The target is a DUF86 domain-containing protein from Chloroflexota.

Target sequence: MSNEFLDYVEDILDAMEKAEILLDGVTFDELVNDFRINFAVFRALEIVGEATKRLPMTLRDQYPDVPWKEMAGMRDRIIHGYDVVEYKIVWDTIKRRIPIVRPHIQQILEDYEGA

Starting nanobody, numbered sequentially along the chain: QVQLQESGGGLVQAGGSLRLSCAASGSGFTINIMGWYRQAPGKEREFVAGILRAGGATYADSVKGRFTISRDNAKNTVYLQMNSLKPEDTAVYYCAVLARDDDDDDGENAVHKLYWGQGTQVTVSS

Structure prediction before any mutation:
Amino acid sequence: MSNEFLDYVEDILDAMEKAEILLDGVTFDELVNDFRINFAVFRALEIVGEATKRLPMTLRDQYPDVPWKEMAGMRDRIIHGYDVVEYKIVWDTIKRRIPIVRPHIQQILEDYEGA
Amino acid sequence: QVQLQESGGGLVQAGGSLRLSCAASGSGFTINIMGWYRQAPGKEREFVAGILRAGGATYADSVKGRFTISRDNAKNTVYLQMNSLKPEDTAVYYCAVLARDDDDDDGENAVHKLYWGQGTQVTVSS
């Protein structure tokens, strides 16, 4: 049987990794004021949300500790992207939440490939 | 609200060991991920290790093989065993938990929040 949803898991991981790279060594003021950074970061988080929505619920139920709802709603959290509050959400997501979550998303690929 | 109480920091010689603990208290929450971050002087706070309720653990590359994370779900406590400590491990270590309010519906209404401890200083002298 094919695990076609694994492509979406890979898309999530790639986007999360790119978001972390985009803010490496970047200050909050730079995130807010440099459109080359904030446009790219918004797109990366949008990809996380869209790919998460395509994952089957049976997969999400196997990994209940992952915050799937917040990931799937990522785009809605950043649609108001011209507001200081949304930049703080973007900053917190990439600098704090993604680093603790992404390794466990990587474990999903290893679980299915190592089976 | 989830409240975090850290302990176990201190001064140690290079090559030594320390064990950090962080107890999470509060009612009506499910604590999904527990972990540790650290912040050295003049540097950004960085991820060190994280662990799921089921015990799946992850580590930053800089600490793999030297640090071990574990958790006791009955006590809602996470531990970080730090071995072979180096001066570059000197930092304030912060406990972090990702938790969800148990009163939320399982579906679209679930909201996870990230909670932080106040930090404990680890100093590794050469």
């Amino acid at each position: 049987m094919s695990n076609e949803f694994l492509d979406y898991v890979e898309d999530i991981l790639d986007a999360m990794e790119k978001a972390e790279i985009l803010l490496d060594g970047v200050t909050f003021d730079e995130l807010v004021n440099d459109f080359r950074i904030n446009f790219a970061v918004f797109r990366a988080l949008e990809i996380v949300g869209e790919a998460t929505k395509r994952l089957p619920m049976t997969l999400r139920d196997q990994y209940p500790d992952v915050p799937w709802k917040e990931m799937a709603g990522m785009r809605d959290r950043i649609i108001h992207g011209y507001d200081v509050v949304e930049y703080k959400i973007v900053w917190d997501t990439i600098k704090r939440r993604i680093p603790i979550v992404r390794p466990h998303i990587q474990q999903i690929l290893e679980d299915y490939e190592g089976a | 609200q989830v409240q975090l109480q850290e302990s176990g920091g201190g001064l140690v010689q290079a090559g030594g060991s320390l064990r950090l603990s962080c107890a999470a208290s509060g009612s009506g929450f499910t604590i999904n991920i527990m972990g540790w971050y650290r912040q050295a002087p003049g540097k950004e706070r960085e991820f060190v290790a994280g662990i799921l309720r089921a015990g799946g653990a992850t580590y930053a590359d800089s600490v793999k093989g030297r640090f071990t994370i574990s958790r006791d779900n009955a006590k809602n406590t996470v531990y970080l065993q730090m071995n072979s400590l180096k001066p570059e491990d000197t930092a304030v270590y912060y406990c972090a938990v990702l938790a969800r309010d148990d009163d939320d519906d399982d579906g679209e209404n679930a909201v996870h929040k990230l909670y932080w401890g106040q930090g404990t200083q680890v100093t590794v002298s050469s």

Nothing here is measured: all structures and outcomes are computed predictions.

## Step 1: CDR2 and CDR3

Does the L52D/H112Y variant bind more tightly than the starting design? No, it is predicted to bind far less tightly, with no reliable pose. The binder's Leu52 packs against the target's Asp65 and His104, so an aspartate there may be repelled by Asp65. Tyrosine may also disrupt the hydrogen bond from the binder's His112 to the target's Glu70. Either substitution could be responsible.

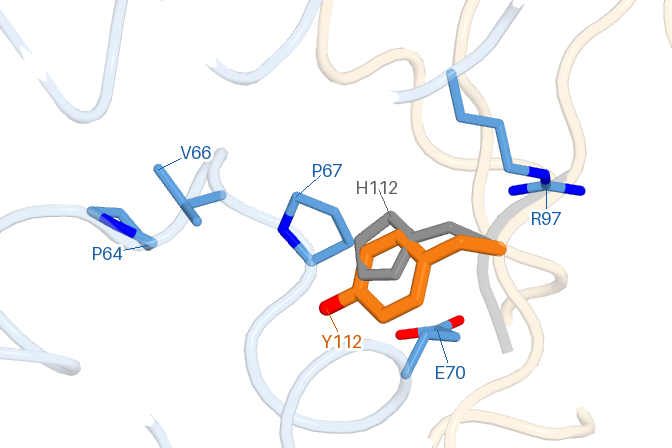
H112Y overlaid on the earlier pose near Pro67, Glu70 and Arg97, with the old side chain gray, the new orange and target residues blue. Dashes in these pictures mark polar contacts in a single prediction; the discussion ignores those that don't recur across predictions.

## Step 2: Two serines

Is binding preserved with A54S and G107S? Preserved and improved, the prediction says. Before and after, binder positions 54 and 107 only graze the target's Asp65 and Lys69, respectively. The binder's Asp105 gains a backbone hydrogen bond to Lys69, so the benefit may come indirectly through the shape of CDR3. This variant becomes the parent.

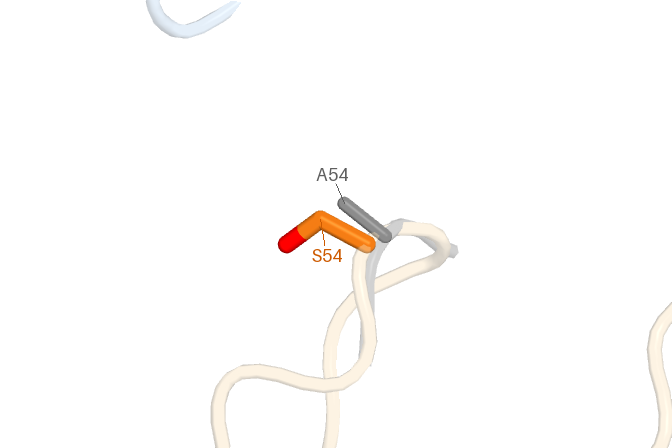
A54S, with no target residue near enough to draw.

## Step 3: Across the loops

Do I33L, T58I, A110Y and V111Y weaken the interaction? Yes, severely in the prediction, which finds no dependable pose. In the parent, Ile33 packs on the target's Ile100 and His104, and Thr58 on its Pro103 and His104. The binder's Ala110 and Val111 lie by the target's Glu70, where two tyrosines may be too bulky, but no single cause is isolated.

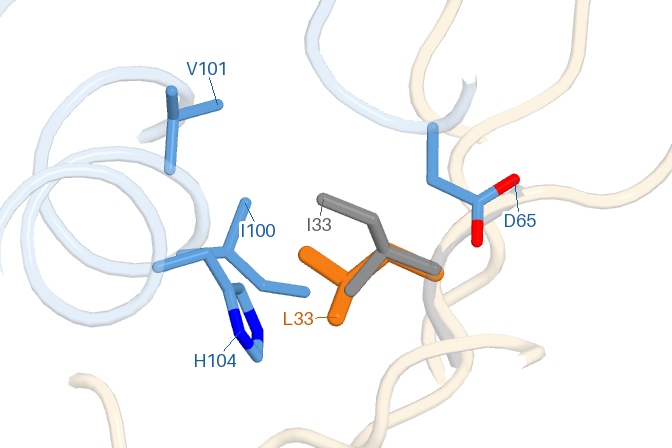
I33L overlaid on the earlier pose, near Ile100 and His104.

## Step 4: Position 112

True or false: H112E would boost affinity. False; predicted affinity drops sharply, and the pose becomes uncertain. The parent's His112 packs on the target's Pro67 and Glu70 and hydrogen-bonds to Glu70. In this setting, glutamate probably trades that bond for repulsion between acids.

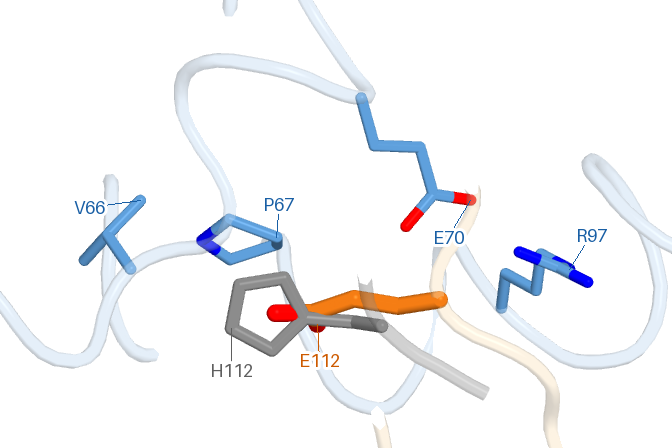
H112E beside Pro67, Glu70 and Arg97.

## Step 5: Positions 33 and 110

Does the I33L/A110V variant bind more tightly than the parent? No, far less tightly by prediction, without a convincing pose. Leucine reshapes the binder's contact with the target's Ile100 and His104, while valine adds bulk where Ala110 skims the target's Glu70 and Arg77. The contacts do not reveal which matters.

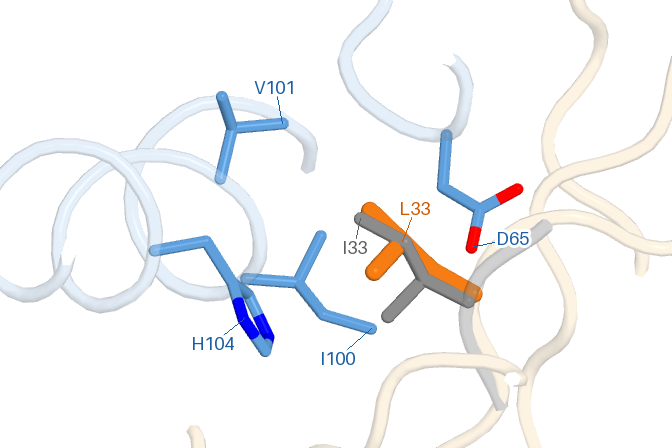
I33L beside Ile100 and His104.

## Step 6: Positions 98 and 112

Is binding preserved with L98F and H112E? Yes, and it is predicted to improve as the pose shifts. Whereas the binder's Leu98 rested on the target's Pro67, Phe98 packs against Arg96 and Arg97, whose long, flat-tipped side chains suit an aromatic ring. The binder's Glu112 forms a salt bridge with Arg97, though it remains near the like-charged Glu70.

The binder also gains hydrogen bonds from Arg45 to Arg96, Ser54 to Asp65 and Thr58 to Ile100, while its Asn32 gives up contacts with Asp65 and its Ile33 leaves His104. Since H112E alone does badly, Phe98 seems to enable a pose that accommodates the glutamate. Both are carried forward.

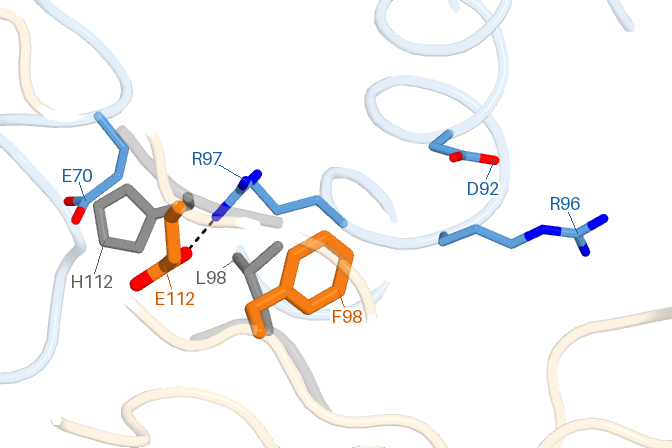
H112E and L98F near Glu70, Arg96 and Arg97, with the old binder overlaid on the new pose.

## Step 7: Position 33

Does I33L weaken the interaction? No, the modelled interaction tightens. Leucine packs on the target's Ile100 as isoleucine did, and the binder's Thr58 stops packing there, so the contacts do not explain the gain. The earlier losses with I33L involved other substitutions and a parent with a different pose. Leu33 is kept.

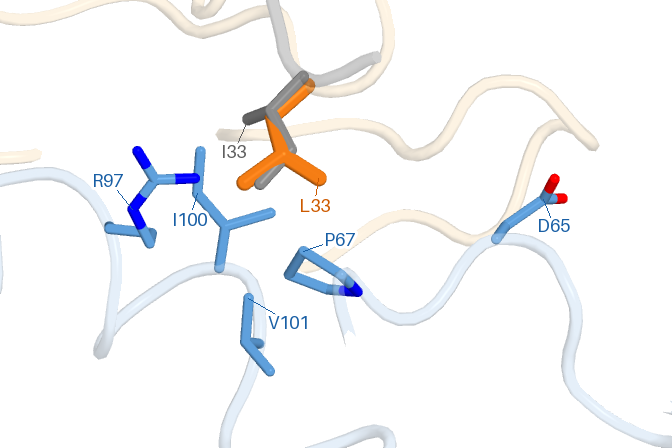
I33L beside Arg97, Ile100 and Val101.

## Step 8: Position 110

True or false: A110S would raise affinity. False; computed affinity stays about level. The binder's Ala110 packs on the target's Lys69, whereas serine only brushes Lys69 and Glu70, suggesting that this light packing matters little. The parent is unchanged.

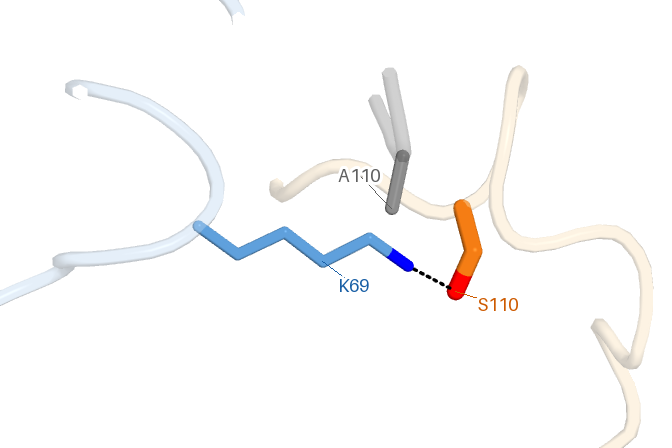
A110S beside Lys69.

## Step 9: Positions 107 and 110

Does the S107T/A110S variant bind more tightly than the parent? No, it is expected to bind about as tightly. The binder's Thr107 loses serine's faint contact with the target's Lys69, and Ser110 again only grazes Lys69 and Glu70. Both positions appear peripheral here, and neither substitution is kept.

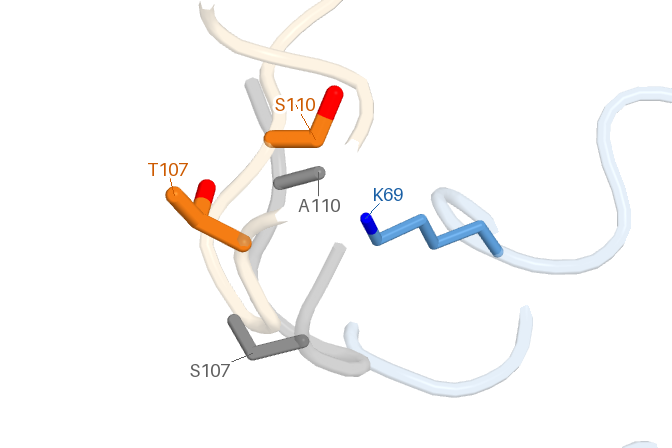
A110S and S107T near Lys69.

## Step 10: Charges and hydroxyls

Is binding preserved with N32K, T58S, R100L and A110S? Preserved and improved, according to the prediction. The binder's Ser58 retains threonine's hydrogen bonds to the target's His104 and Ile100 backbone and its packing on Pro103, and adds packing on Ile100. Its Ser110 now hydrogen-bonds to the target's Glu70.

Neither Lys32 nor Leu100 of the binder makes steady contact. That costs Asn32's hydrogen bond to the Asp65 backbone and Arg100's salt bridge with Glu70, but may relieve repulsion between Arg100 and the target's Lys69. A110S alone made little difference, and no single substitution can be credited. All four enter the parent.

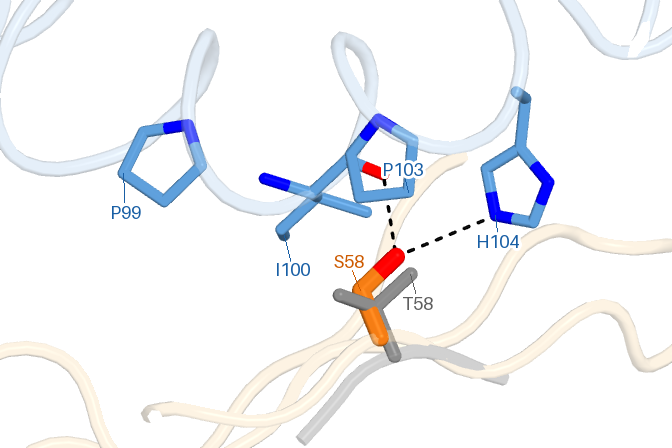
T58S beside Ile100, Pro103 and His104.

## Step 11: Positions 33 and 98

Do L33F and F98L weaken the interaction? Yes, greatly in the prediction, leaving no trustworthy pose. The binder's Phe33 may be too large where leucine meets the target's Ile100. Restoring Leu98 also removes the ring from the target's Arg96 and Arg97 while retaining Glu112, a pairing that fared badly in step 4.

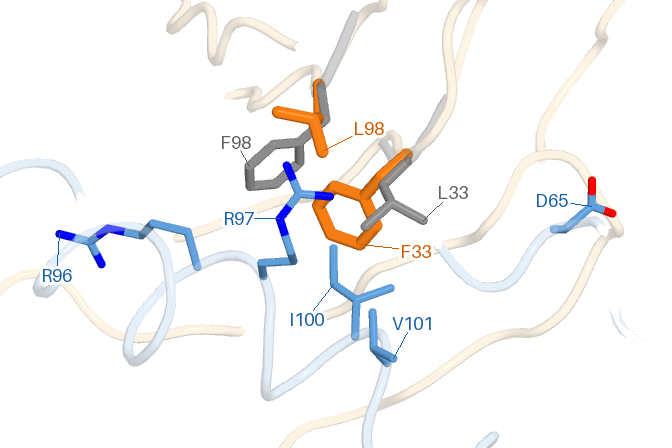
F98L and L33F overlaid on the earlier pose, near Arg96, Arg97 and Ile100.

## Step 12: Positions 33, 50, 54 and 108

True or false: L33D, G50S, S54R and E108M would boost affinity. False; predicted affinity falls steeply, and no clear pose emerges. The binder's Asp33 would put a charge against the target's hydrophobic Ile100, which Gly50 also skims. Arg54 would replace a small serine hydrogen-bonded to the target's Asp65. These seem likelier causes than the change to Glu108, which has no steady target contact.

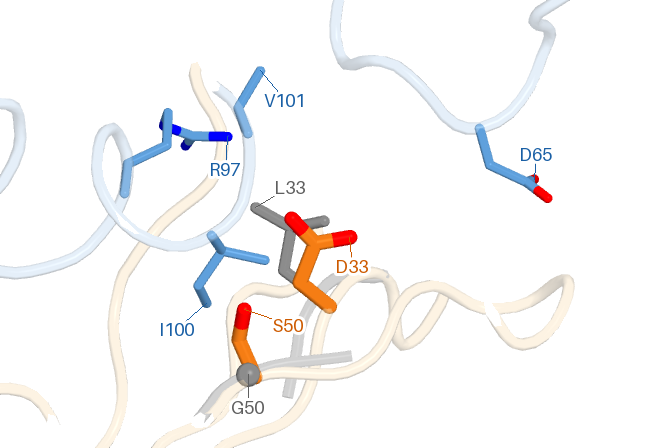
L33D and G50S overlaid on the earlier pose, near Ile100 and Val101.

## Step 13: Position 52

Does the L52Y variant bind more tightly than the parent? No, it is modelled as binding far less tightly. Tyrosine still packs on the target's Asp65 and His104, as leucine did. However, the binder's Gly56 loses its backbone hydrogen bond to His104, and its Ser58 stops packing on Pro103. The larger ring probably pushes this part of CDR2 away.

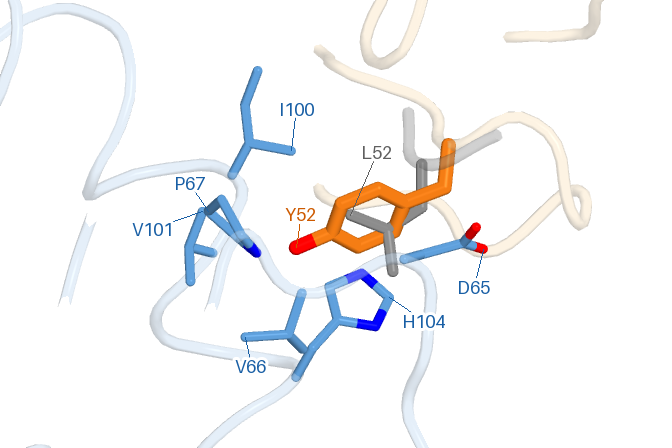
L52Y beside Asp65 and His104.

## Step 14: Positions 51, 54, 98 and 114

Is binding preserved with I51Y, S54P, F98H and L114I? No, predicted binding is much reduced, and the pose is unresolved. The binder's Pro54 lacks the hydroxyl and backbone NH that serine can offer the target's Asp65, and Tyr51 adds bulk near its Ile100. His98 and Ile114 alter the surfaces that pack around the target's Arg96. Any of these could contribute.

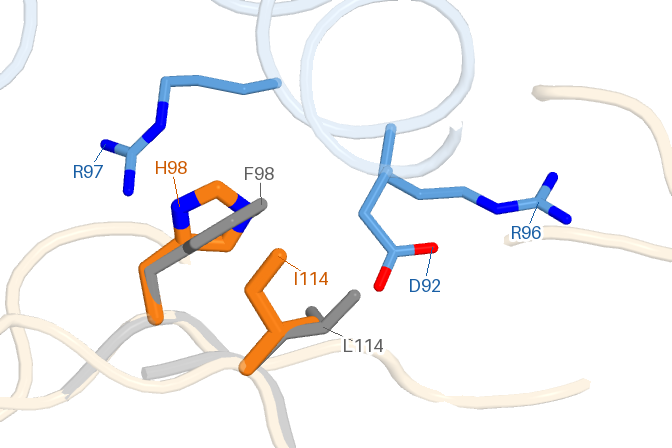
F98H and L114I overlaid on the earlier pose, near Asp92, Arg96 and Arg97.

## Step 15: Positions 54, 98, 106 and 114

Do S54H, F98Y, D106V and L114K weaken the interaction? Yes, markedly in the prediction, with no credible pose. The binder's Leu114 packs on the target's Asp92 and Arg96, and lysine could be repelled by that arginine. His54 may crowd the target's Asp65, Tyr98 adds a hydroxyl by the arginines, and Val106 removes a charge near its Lys69. Their separate effects are unknown.

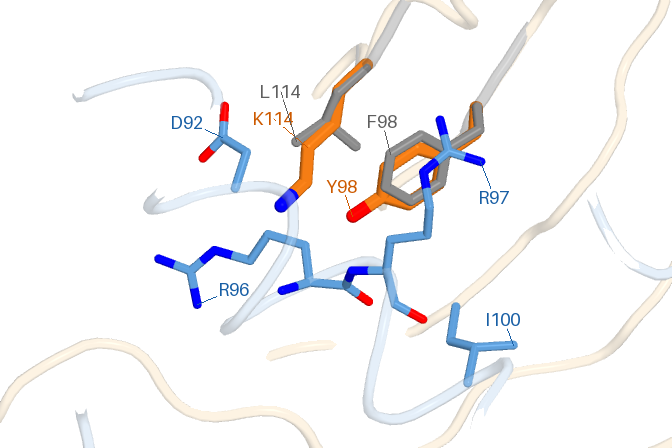
F98Y and L114K overlaid on the earlier pose, near Asp92, Arg96 and Arg97.

## What does this target want?

The best design comes from step 10, with a confidently modelled interface and far better predicted binding than the start. It carries N32K, I33L, A54S, T58S, L98F, R100L, G107S, A110S and H112E.

Final sequence: QVQLQESGGGLVQAGGSLRLSCAASGSGFTIKLMGWYRQAPGKEREFVAGILRSGGASYADSVKGRFTISRDNAKNTVYLQMNSLKPEDTAVYYCAVFALDDDDDDSENSVEKLYWGQGTQVTVSS

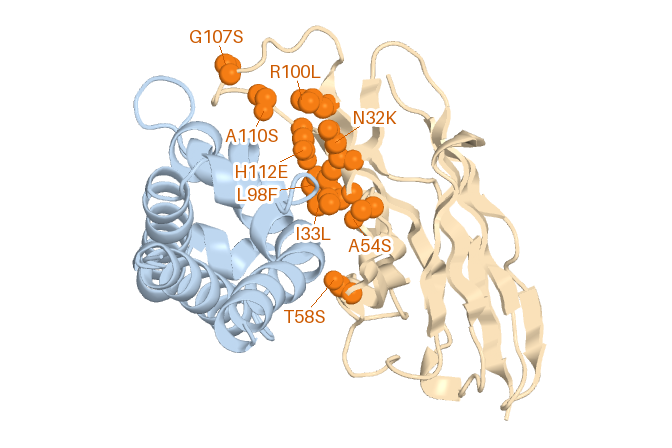
The final complex, with the target pale blue, the binder pale orange and side chains that differ from the start as orange spheres.

The predictions favor covering the target's Arg96 and Arg97 with aromatic and aliphatic side chains: the binder's Phe98 meets both, and Tyr37, Leu114 and Trp116 pack on Arg96, as does Arg45. Glu112 pairs with Arg97, but is favored only alongside Phe98. The target's Ile100 suits hydrophobic partners, here Leu33 and Phe47, while Leu52 spans its Asp65 and His104. Small hydrogen-bonding residues line the edges: Ser54 at Asp65, Gly56 and Ser58 at His104, and Ser110 at Glu70.

The predictions disfavor tyrosine at binder position 52 and glutamate at 112 with leucine at 98. Less certainly, since these changes come in groups, they argue against charge at 33, 52 or 114, bulk at 33, 54 or 110, and replacing Phe98.